# Tuning a nanobody against an algal RING domain

The target was a RING-type domain-containing protein from *Emiliania huxleyi*, possibly just one domain of it.

Target sequence: MAPDLMETEDCCPLCMEDLDITERNFWPCKCGYQICLFCYRHIKEDLNGLCPACRTPYDDANVKLVTPDPQE

Starting nanobody: QVQLVESGGGLVQAGGSLRLSCAASGFTFPILNARWYRQAPGKEREWVAAISLRGSNTYYADSVKGRFTISRDNAKNTVYLQMNSLKPEDTAVYYCNVATLDSYAYLPEYWGQGTQVTVSA

Here is the predicted structure of the unmutated complex.
């Protein structure tokens, strides 16, 4: 991966597509690894349901409790 | 038995064009993002281009902007690099690199074997 492309955009780190306004406010894992809804749904429905970064199981309740922007 | 196979390389005169393909097989799911790299003799491998899942974002190294176009066909699980206005300094082995999701792994990166591109003066 080119070293500085991902850090300058609000993109999903898995698929590299832009995060829309809803997805920018979407934090499915407490570790802060943010992905788009397409990748999240795919991991939960078709794969193991674990965060790719920390391997914590995704919990839909955490998705409902996330507030806008704690991007540090 | 995941495989990436690059093709489309060859010998071409300066100013000519080539289209590289990177065909992915054995993956259960689509390629998420894809990249092309190249390595010239005696040099380090360098990044050339990248493309997002649906192709809405494409990225290029400064040395190839305006001349190369990355694209993909998700139905065929294949990534392309259209190379126009080729120069002798584009001579290199070109590698594709792809990322995908896997039930048992983090986002592993996969590399192809490379395809030789030689541009004569």
């Amino acid at each position: 991966m080119a070293p500085d492309l991902m850090e300058t955009e609000d993109c999903c780190p898995l698929c590299m597509e832009d995060l829309d306004i809803t997805e920018r406010n979407f934090w499915p894992c407490k570790c802060g690894y943010q992905i788009c809804l397409f990748c999240y749904r795919h991991i939960k429905e078709d794969l193991n349901g674990l965060c790719p970064a920390c391997r914590t199981p995704y919990d839909d309740a955490n998705v409902k409790l996330v507030t806008p922007d704690p991007q540090e | 038995q995941v495989q990436l196979v690059e093709s489309g390389g060859g010998l071409v005169q300066a100013g000519g064009s080539l289209r590289l393909s990177c065909a992915a097989s054995g993956f259960t799911f689509p390629i998420l993002n894809a990249r092309w790299y190249r390595q010239a003799p005696g040099k380090e491998r360098e990044w050339v281009a990248a493309i997002s899942l649906r192709g809405s974002n494409t990225y290029y190294a400064d040395s190839v902007k305006g001349r190369f176009t990355i694209s993909r066909d998700n139905a065929k699980n294949t990534v392309y690099l259209q190379m126009n206005s080729l120069k002798p300094e584009d001579t290199a082995v070109y590698y594709c690199n792809v990322a995908t999701l896997d039930s048992y792994a983090y986002l592993p990166e996969y590399w192809g074997q490379g395809t030789q591109v030689t541009v004569s003066a």

The site combined a target loop, Leu14 to Asp18, with a helical patch including Phe38, His42 and Ile43, plus nearby Leu47 and Arg55. Of the nanobody's three binding loops, CDR2 followed the target loop, while CDR1 and CDR3 spanned Leu14 and the helix.

Every structure and outcome here came from computational prediction, and nothing was measured in a lab. Replacements are always in the binder, and numbering runs sequentially along each chain, without an antibody scheme. Each variant was built on and compared with the best design so far, and its replacements were kept only where stated.

## Variant 1

The pair p.Asn57Tyr + p.Leu107Gly ranked worse than the start. Binder Asn57 had hydrogen-bonded to target Asp18 and the Met16 backbone, while Leu107 had rested against target Leu14. The variant could not be placed reliably, but losing a compact polar group and a hydrophobic contact may both have hurt.

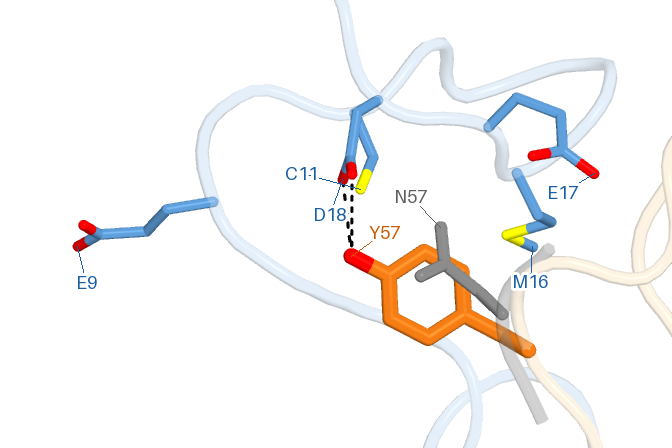
The p.Asn57Tyr replacement, with the old side chain gray, the new one orange, and target residues including Met16 and Asp18 blue. The close-ups each come from a single predicted structure, whose polar contacts are dashed; the discussion ignores those that don't recur across predictions.

## Variant 2

With p.Ser52Asn + p.Leu53Ile, the design ranked far worse. Binder Ser52 had hydrogen-bonded to target Glu17, and Leu53 had packed against target Cys15 and Phe38. No dependable pose emerged, so it is only an inference that the new shapes fitted this snug stretch poorly.

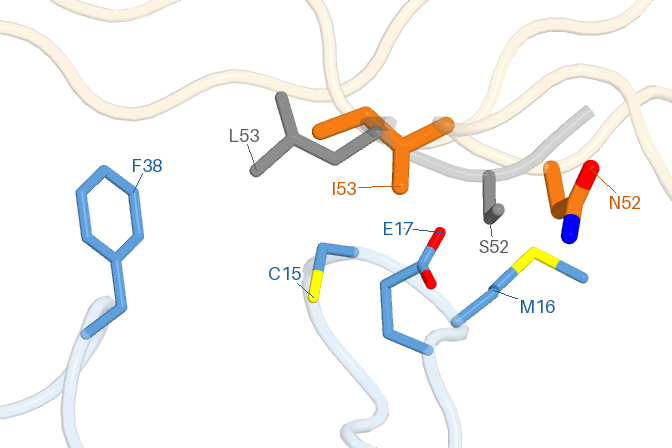
Replacements p.Ser52Asn + p.Leu53Ile beside target Cys15, Met16, Glu17 and Phe38.

## Variant 3

Combining p.Ser52Thr + p.Tyr106Trp + p.Leu107Arg ranked far worse. The original residues had touched target Glu17, Arg55 and Leu14, respectively. Putting a charge beside hydrophobic Leu14 was one plausible cost, though the new arrangement was too uncertain to interpret.

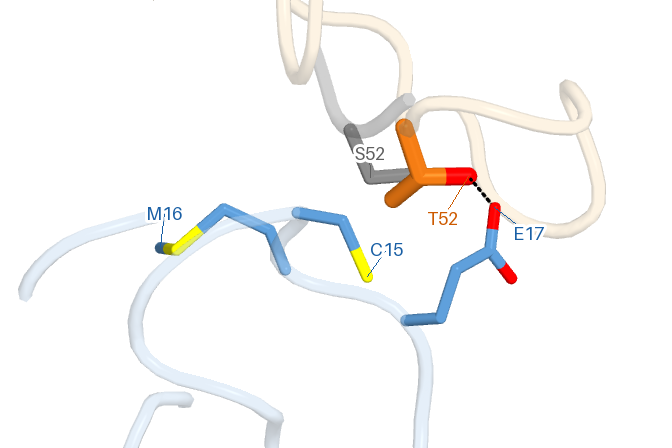
A view of p.Ser52Thr with target Cys15, Met16 and Glu17.

## Variant 4

Next, p.Leu53Ser + p.Tyr106Leu ranked worse and gave no trustworthy pose. Serine would offer target Phe38 little hydrophobic surface, and leucine lacks the aromatic ring that can suit a neighbour like target Arg55.

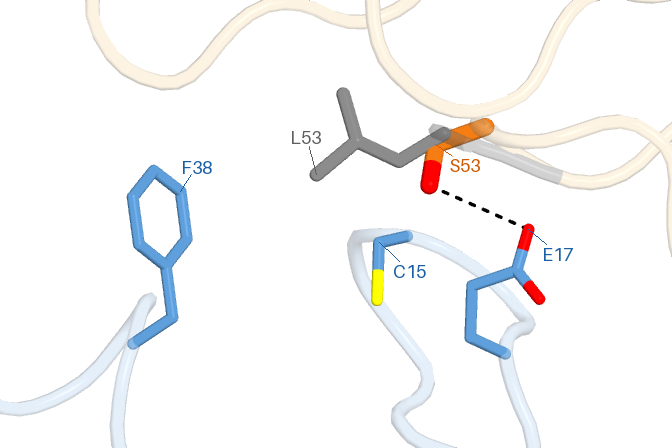
The p.Leu53Ser replacement near target Cys15, Glu17 and Phe38.

## Variant 5

The triple p.Ala50Val + p.Ser52Tyr + p.Ser103Ile ranked far worse. Binder Ala50 and Ser103 had only grazed the target, whereas Ser52 had nestled against target Met16 and Glu17. Tyrosine may have been too large there, although no reliable structure was available to show it.

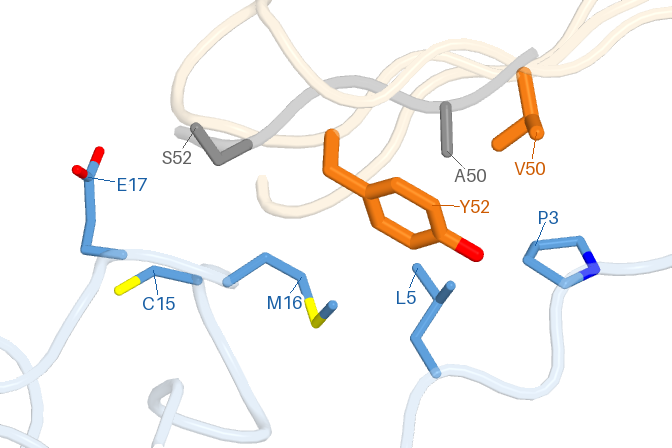
Replacements p.Ala50Val + p.Ser52Tyr with target Leu5, Met16 and Glu17.

## Variant 6

After p.Leu101Asp + p.Asp102Asn, the design ranked about the same, and neither was kept. Binder position 101 lost target Leu14 and Ile43, retaining Leu47. Meanwhile, Asn102 packed against target Ile43, Leu47 and Pro52 and hydrogen-bonded to the Leu50 backbone, perhaps offsetting that loss.

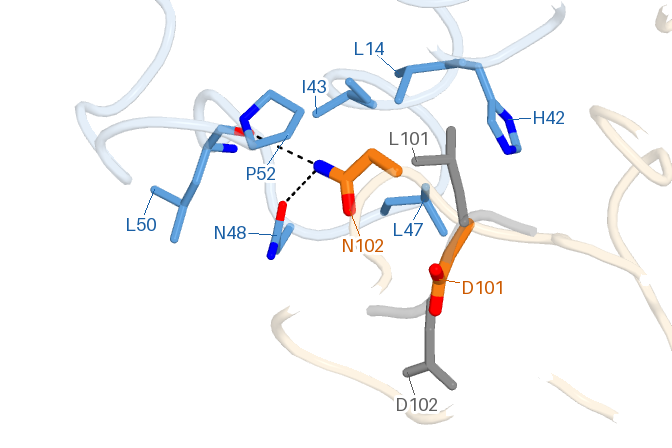
Replacements p.Leu101Asp + p.Asp102Asn among target Leu14, Ile43, Leu47, Leu50 and Pro52.

## Variant 7

The pair p.Arg35Gly + p.Asp102Asn ranked better and became the best design so far. Binder Gly35 gave up a faint contact with target Met16, Asn102 brushed target Leu47 as aspartate had, and Ala105 gained packing against target Ile43. A neutral amide may suit this hydrophobic patch better than a charge, but neither replacement was tested alone.

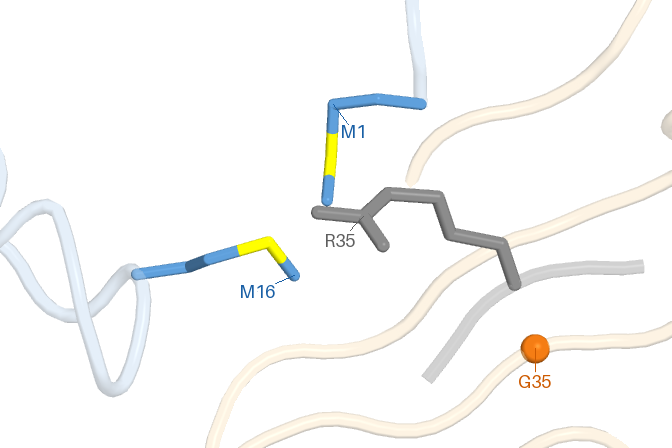
The p.Arg35Gly replacement with target Met1 and Met16.

## Variant 8

Adding p.Gly55His + p.Tyr59Val made the design rank far worse. Binder His55 kept the backbone hydrogen bond to target Glu17, and Val59 still met target Leu5, though Trp47 lost target Ala2. With new hydrogen bonds also appearing elsewhere, the contacts did not explain the drop. Glycine's backbone freedom may have mattered.

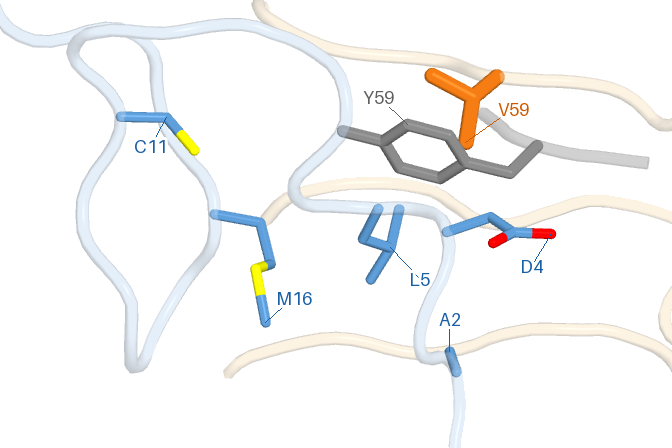
A view of p.Tyr59Val near target Ala2, Leu5 and Met16.

## Variant 9

With p.Ile51Ala + p.Leu101Phe, the nanobody ranked worse. Binder position 51 stayed peripheral, while Phe101 exchanged target Leu14 for Cys39. Binder Phe29, Tyr104 and Ala105 lost contacts with target His42, Arg55 and Ile43, respectively, suggesting that the larger ring unsettled its surroundings.

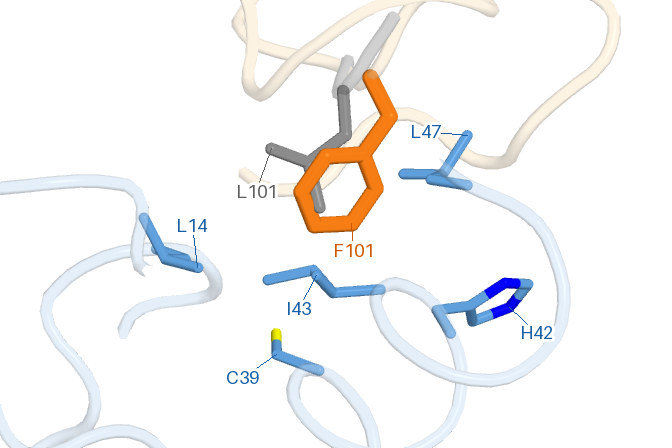
The p.Leu101Phe replacement among target Leu14, Cys39, His42, Ile43 and Leu47.

## Variant 10

Together, p.Phe29Arg + p.Leu32Phe + p.Tyr104Ser ranked worse. Binder Arg29 lost target His42, while Phe32 added target Cys39 and His42, and Ser104 preserved backbone hydrogen bonds to target Asn48 and Arg55. Losing the ring at 29 may have outweighed the added contacts.

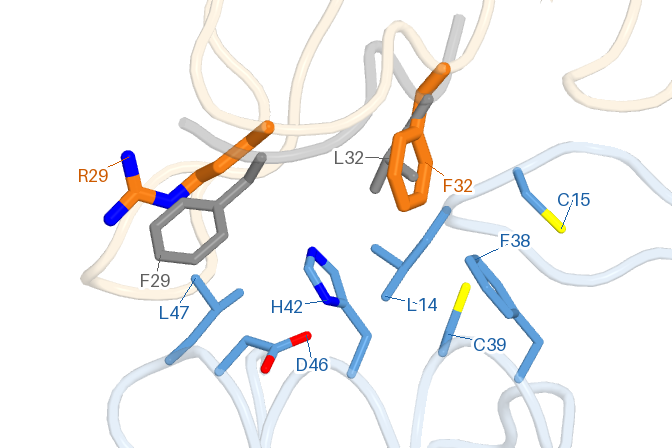
Replacements p.Phe29Arg + p.Leu32Phe beside target Leu14, Cys39, His42 and Leu47.

## Variant 11

The variant carrying p.Leu53Ile + p.Tyr59Phe ranked far worse. Binder Ile53 retained leucine's contacts, and Phe59 moved from target Leu5 to Met16. Farther away, binder Phe29, Trp47 and Tyr104 lost contacts with target His42, Ala2 and Asn48, so these conservative changes may have shifted how the whole nanobody sat.

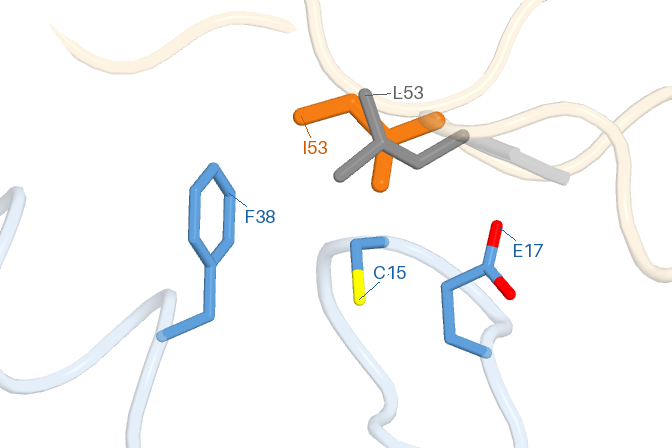
A view of p.Leu53Ile with target Cys15, Glu17 and Phe38.

## Variant 12

In CDR3, p.Ser103Glu + p.Tyr104Gly ranked far worse. Binder Glu103 remained marginal, but Gly104 lost the backbone hydrogen bonds to target Asn48 and Arg55, and the next three binder residues lost their previous packing. Since serine at 104 had preserved those bonds, glycine's flexibility may have loosened the loop.

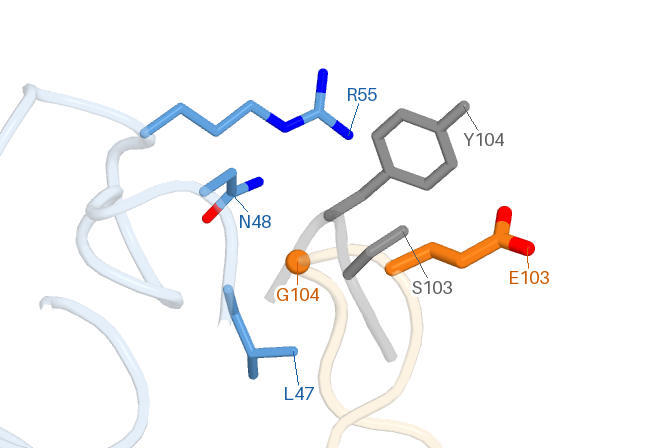
Replacements p.Ser103Glu + p.Tyr104Gly near target Leu47, Asn48 and Arg55.

## Variant 13

The pair p.Leu32Pro + p.Leu53Phe ranked far worse, with no credible pose. Both binder leucines had leaned on target Cys15. Proline could have distorted CDR1, and phenylalanine could have crowded the backbone hydrogen bond between binder position 53 and that cysteine.

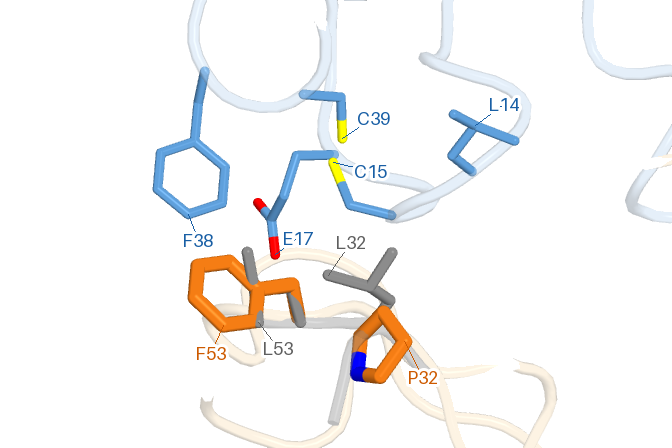
Replacements p.Leu32Pro + p.Leu53Phe with target Leu14, Cys15 and Phe38.

## Variant 14

With p.Phe29His + p.Gly35Arg + p.Pro108Val, the design ranked better, and all three were carried forward. Binder His29 kept a ring against target His42 and Leu47, while neighbouring Pro30 gained packing against target Phe38 and His42. The restored Arg35 skimmed target Met16, and Val108 made no lasting contact. CDR1 may have settled better on the helix, though no single replacement could be credited.

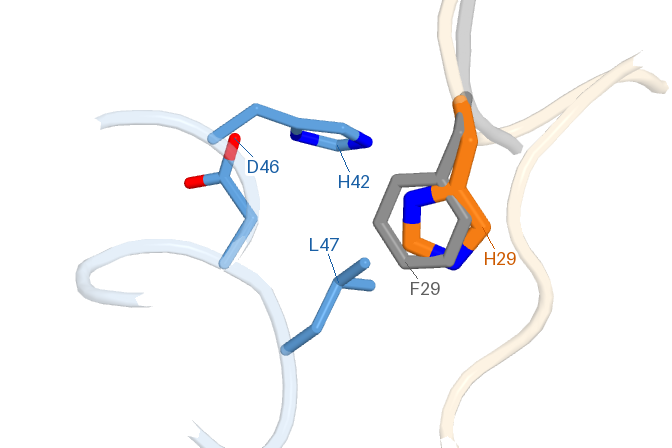
The p.Phe29His replacement beside target His42, Asp46 and Leu47.

## Variant 15

Two tryptophans, p.Pro30Trp + p.Ala105Trp, ranked far worse. Binder Trp30 retained proline's partners, but His29 lost target His42. Trp105 gave up both the packing against target Ile43 and a backbone hydrogen bond to target Arg55, as if too bulky for alanine's place.

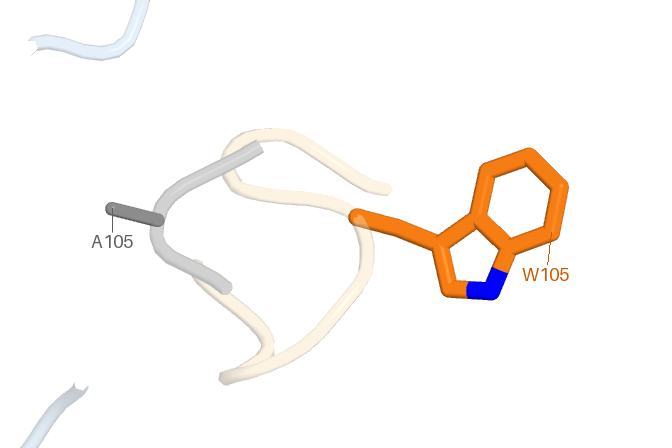
The p.Ala105Trp replacement, with the old binder overlaid on the new pose and no target residue near enough to draw.

## Variant 16

Next, p.Tyr59Ile + p.Ala105Phe ranked far worse. Binder Ile59 reached target Met6, and Phe105 touched target Ile43, Asn48 and Leu50. However, CDR3 lost backbone hydrogen bonds to target Asn48 and Arg55, plus packing against Arg55 and Leu14. Again, bulk at 105 seemed to displace the loop.

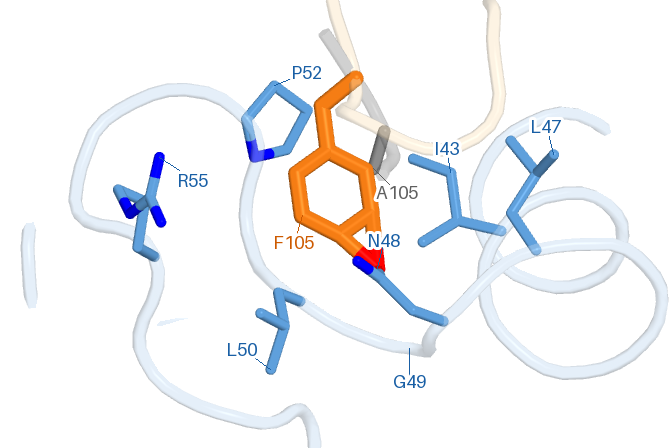
A view of p.Ala105Phe among target Ile43, Asn48, Leu50 and Arg55.

## Variant 17

The design ranked far worse with p.Pro30Thr + p.Asn57Tyr. Binder Thr30 let go of target Phe38 and His42, and His29 also lost His42. Binder Tyr57 still hydrogen-bonded to target Asp18 but no longer to the Met16 backbone, so both halves of the site probably suffered.

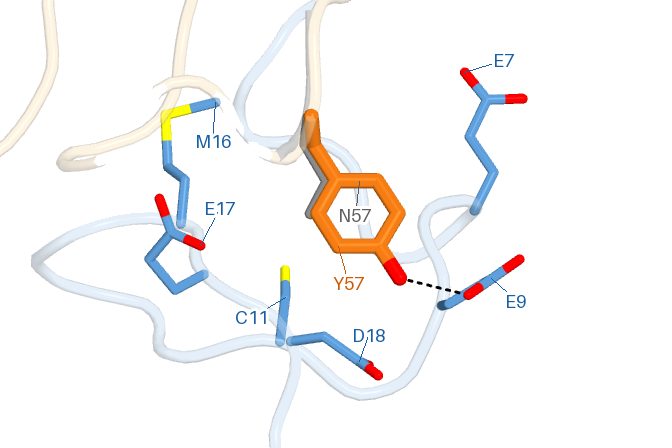
The p.Asn57Tyr replacement near target Met16, Glu17 and Asp18.

## Variant 18

Together, p.Ser52Thr + p.Tyr59Phe + p.Leu107Ile ranked far worse. Binder Thr52 and Ile107 kept their predecessors' contacts, and Phe59 met target Thr8. Binder Asn57 lost its hydrogen bond to the target Met16 backbone, which only partly accounted for so large a drop.

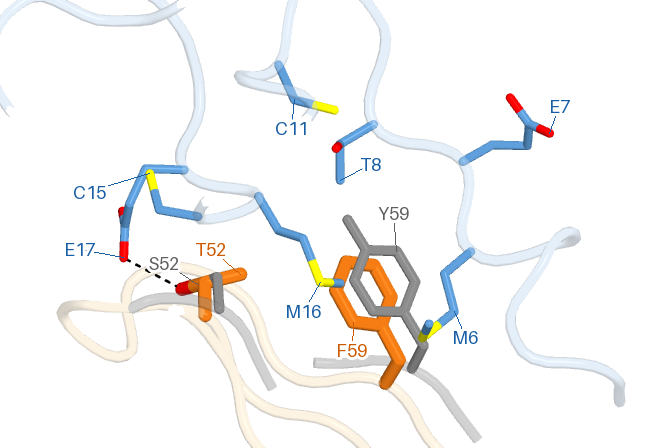
Replacements p.Ser52Thr + p.Tyr59Phe with target Thr8, Met16 and Glu17.

## Variant 19

The triple p.Ser56Asp + p.Asn57Gly + p.Leu101Lys ranked far worse, and its pose was unresolved. Each change had a plausible cost: binder Asp56 could repel target Glu17, Gly57 lacked the hydrogen-bonding amide, and Lys101 would bring a charge among target Leu14, Ile43 and Leu47.

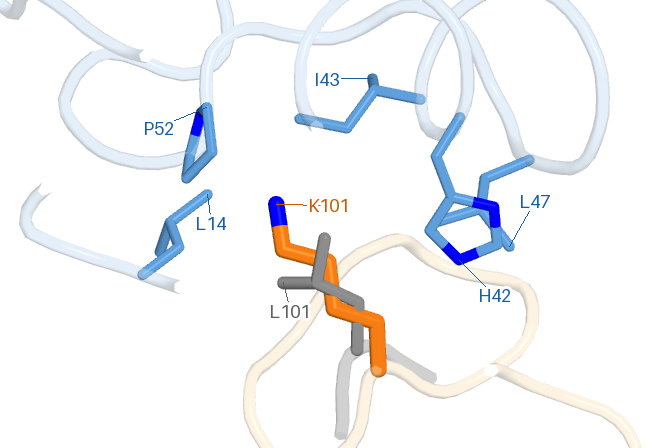
The p.Leu101Lys replacement overlaid on the earlier design's pose, with target Leu14, Ile43 and Leu47.

## The resulting design

Variant 14 was the overall best, differing from the start by p.Phe29His + p.Asp102Asn + p.Pro108Val. It ranked far better than the starting nanobody, with moderate confidence in its predicted interface.

Final sequence: QVQLVESGGGLVQAGGSLRLSCAASGFTHPILNARWYRQAPGKEREWVAAISLRGSNTYYADSVKGRFTISRDNAKNTVYLQMNSLKPEDTAVYYCNVATLNSYAYLVEYWGQGTQVTVSA

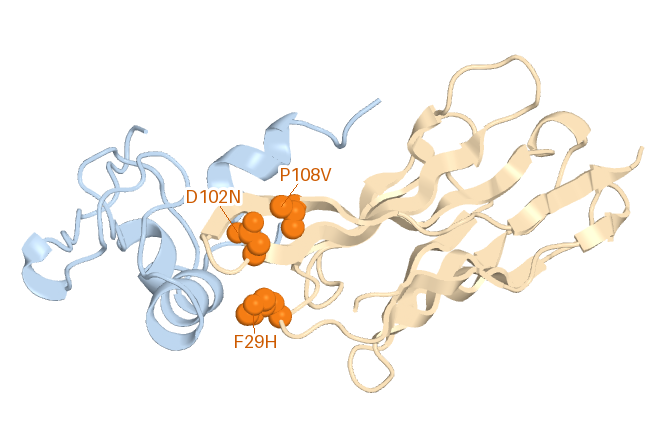
The final complex, with the target pale blue, the binder pale orange and side chains differing from the start as orange spheres.

## What this target wants from a binder

Because replacements came in groups, these preferences are inferences. Along target Cys15 to Asp18, the predictions favored compact binder residues that hydrogen-bond: Ser52, Ser56 and Asn57, supported by the backbone of residues 53 to 55. They also favored binder Leu53 against target Cys15 and Phe38, with Leu32 and Asn33 beside target Leu14.

Around the target helix, they favored a ring at binder position 29, proline at 30, leucine at 101 and probably neutral asparagine at 102. A small Ala105 went with CDR3 backbone hydrogen bonds to target Asn48 and Arg55, while binder Tyr106 and Leu107 covered target Arg55 and Leu14.

The predictions argued against extra bulk at binder positions 52 and 105, reshaping Leu53, glycine at 104, and acid beside target Glu17. Every variant replacing binder Tyr59 also ranked far worse, despite its sparse final contacts. Overall, they favored preserving the fit of the loops over adding contacts with larger side chains.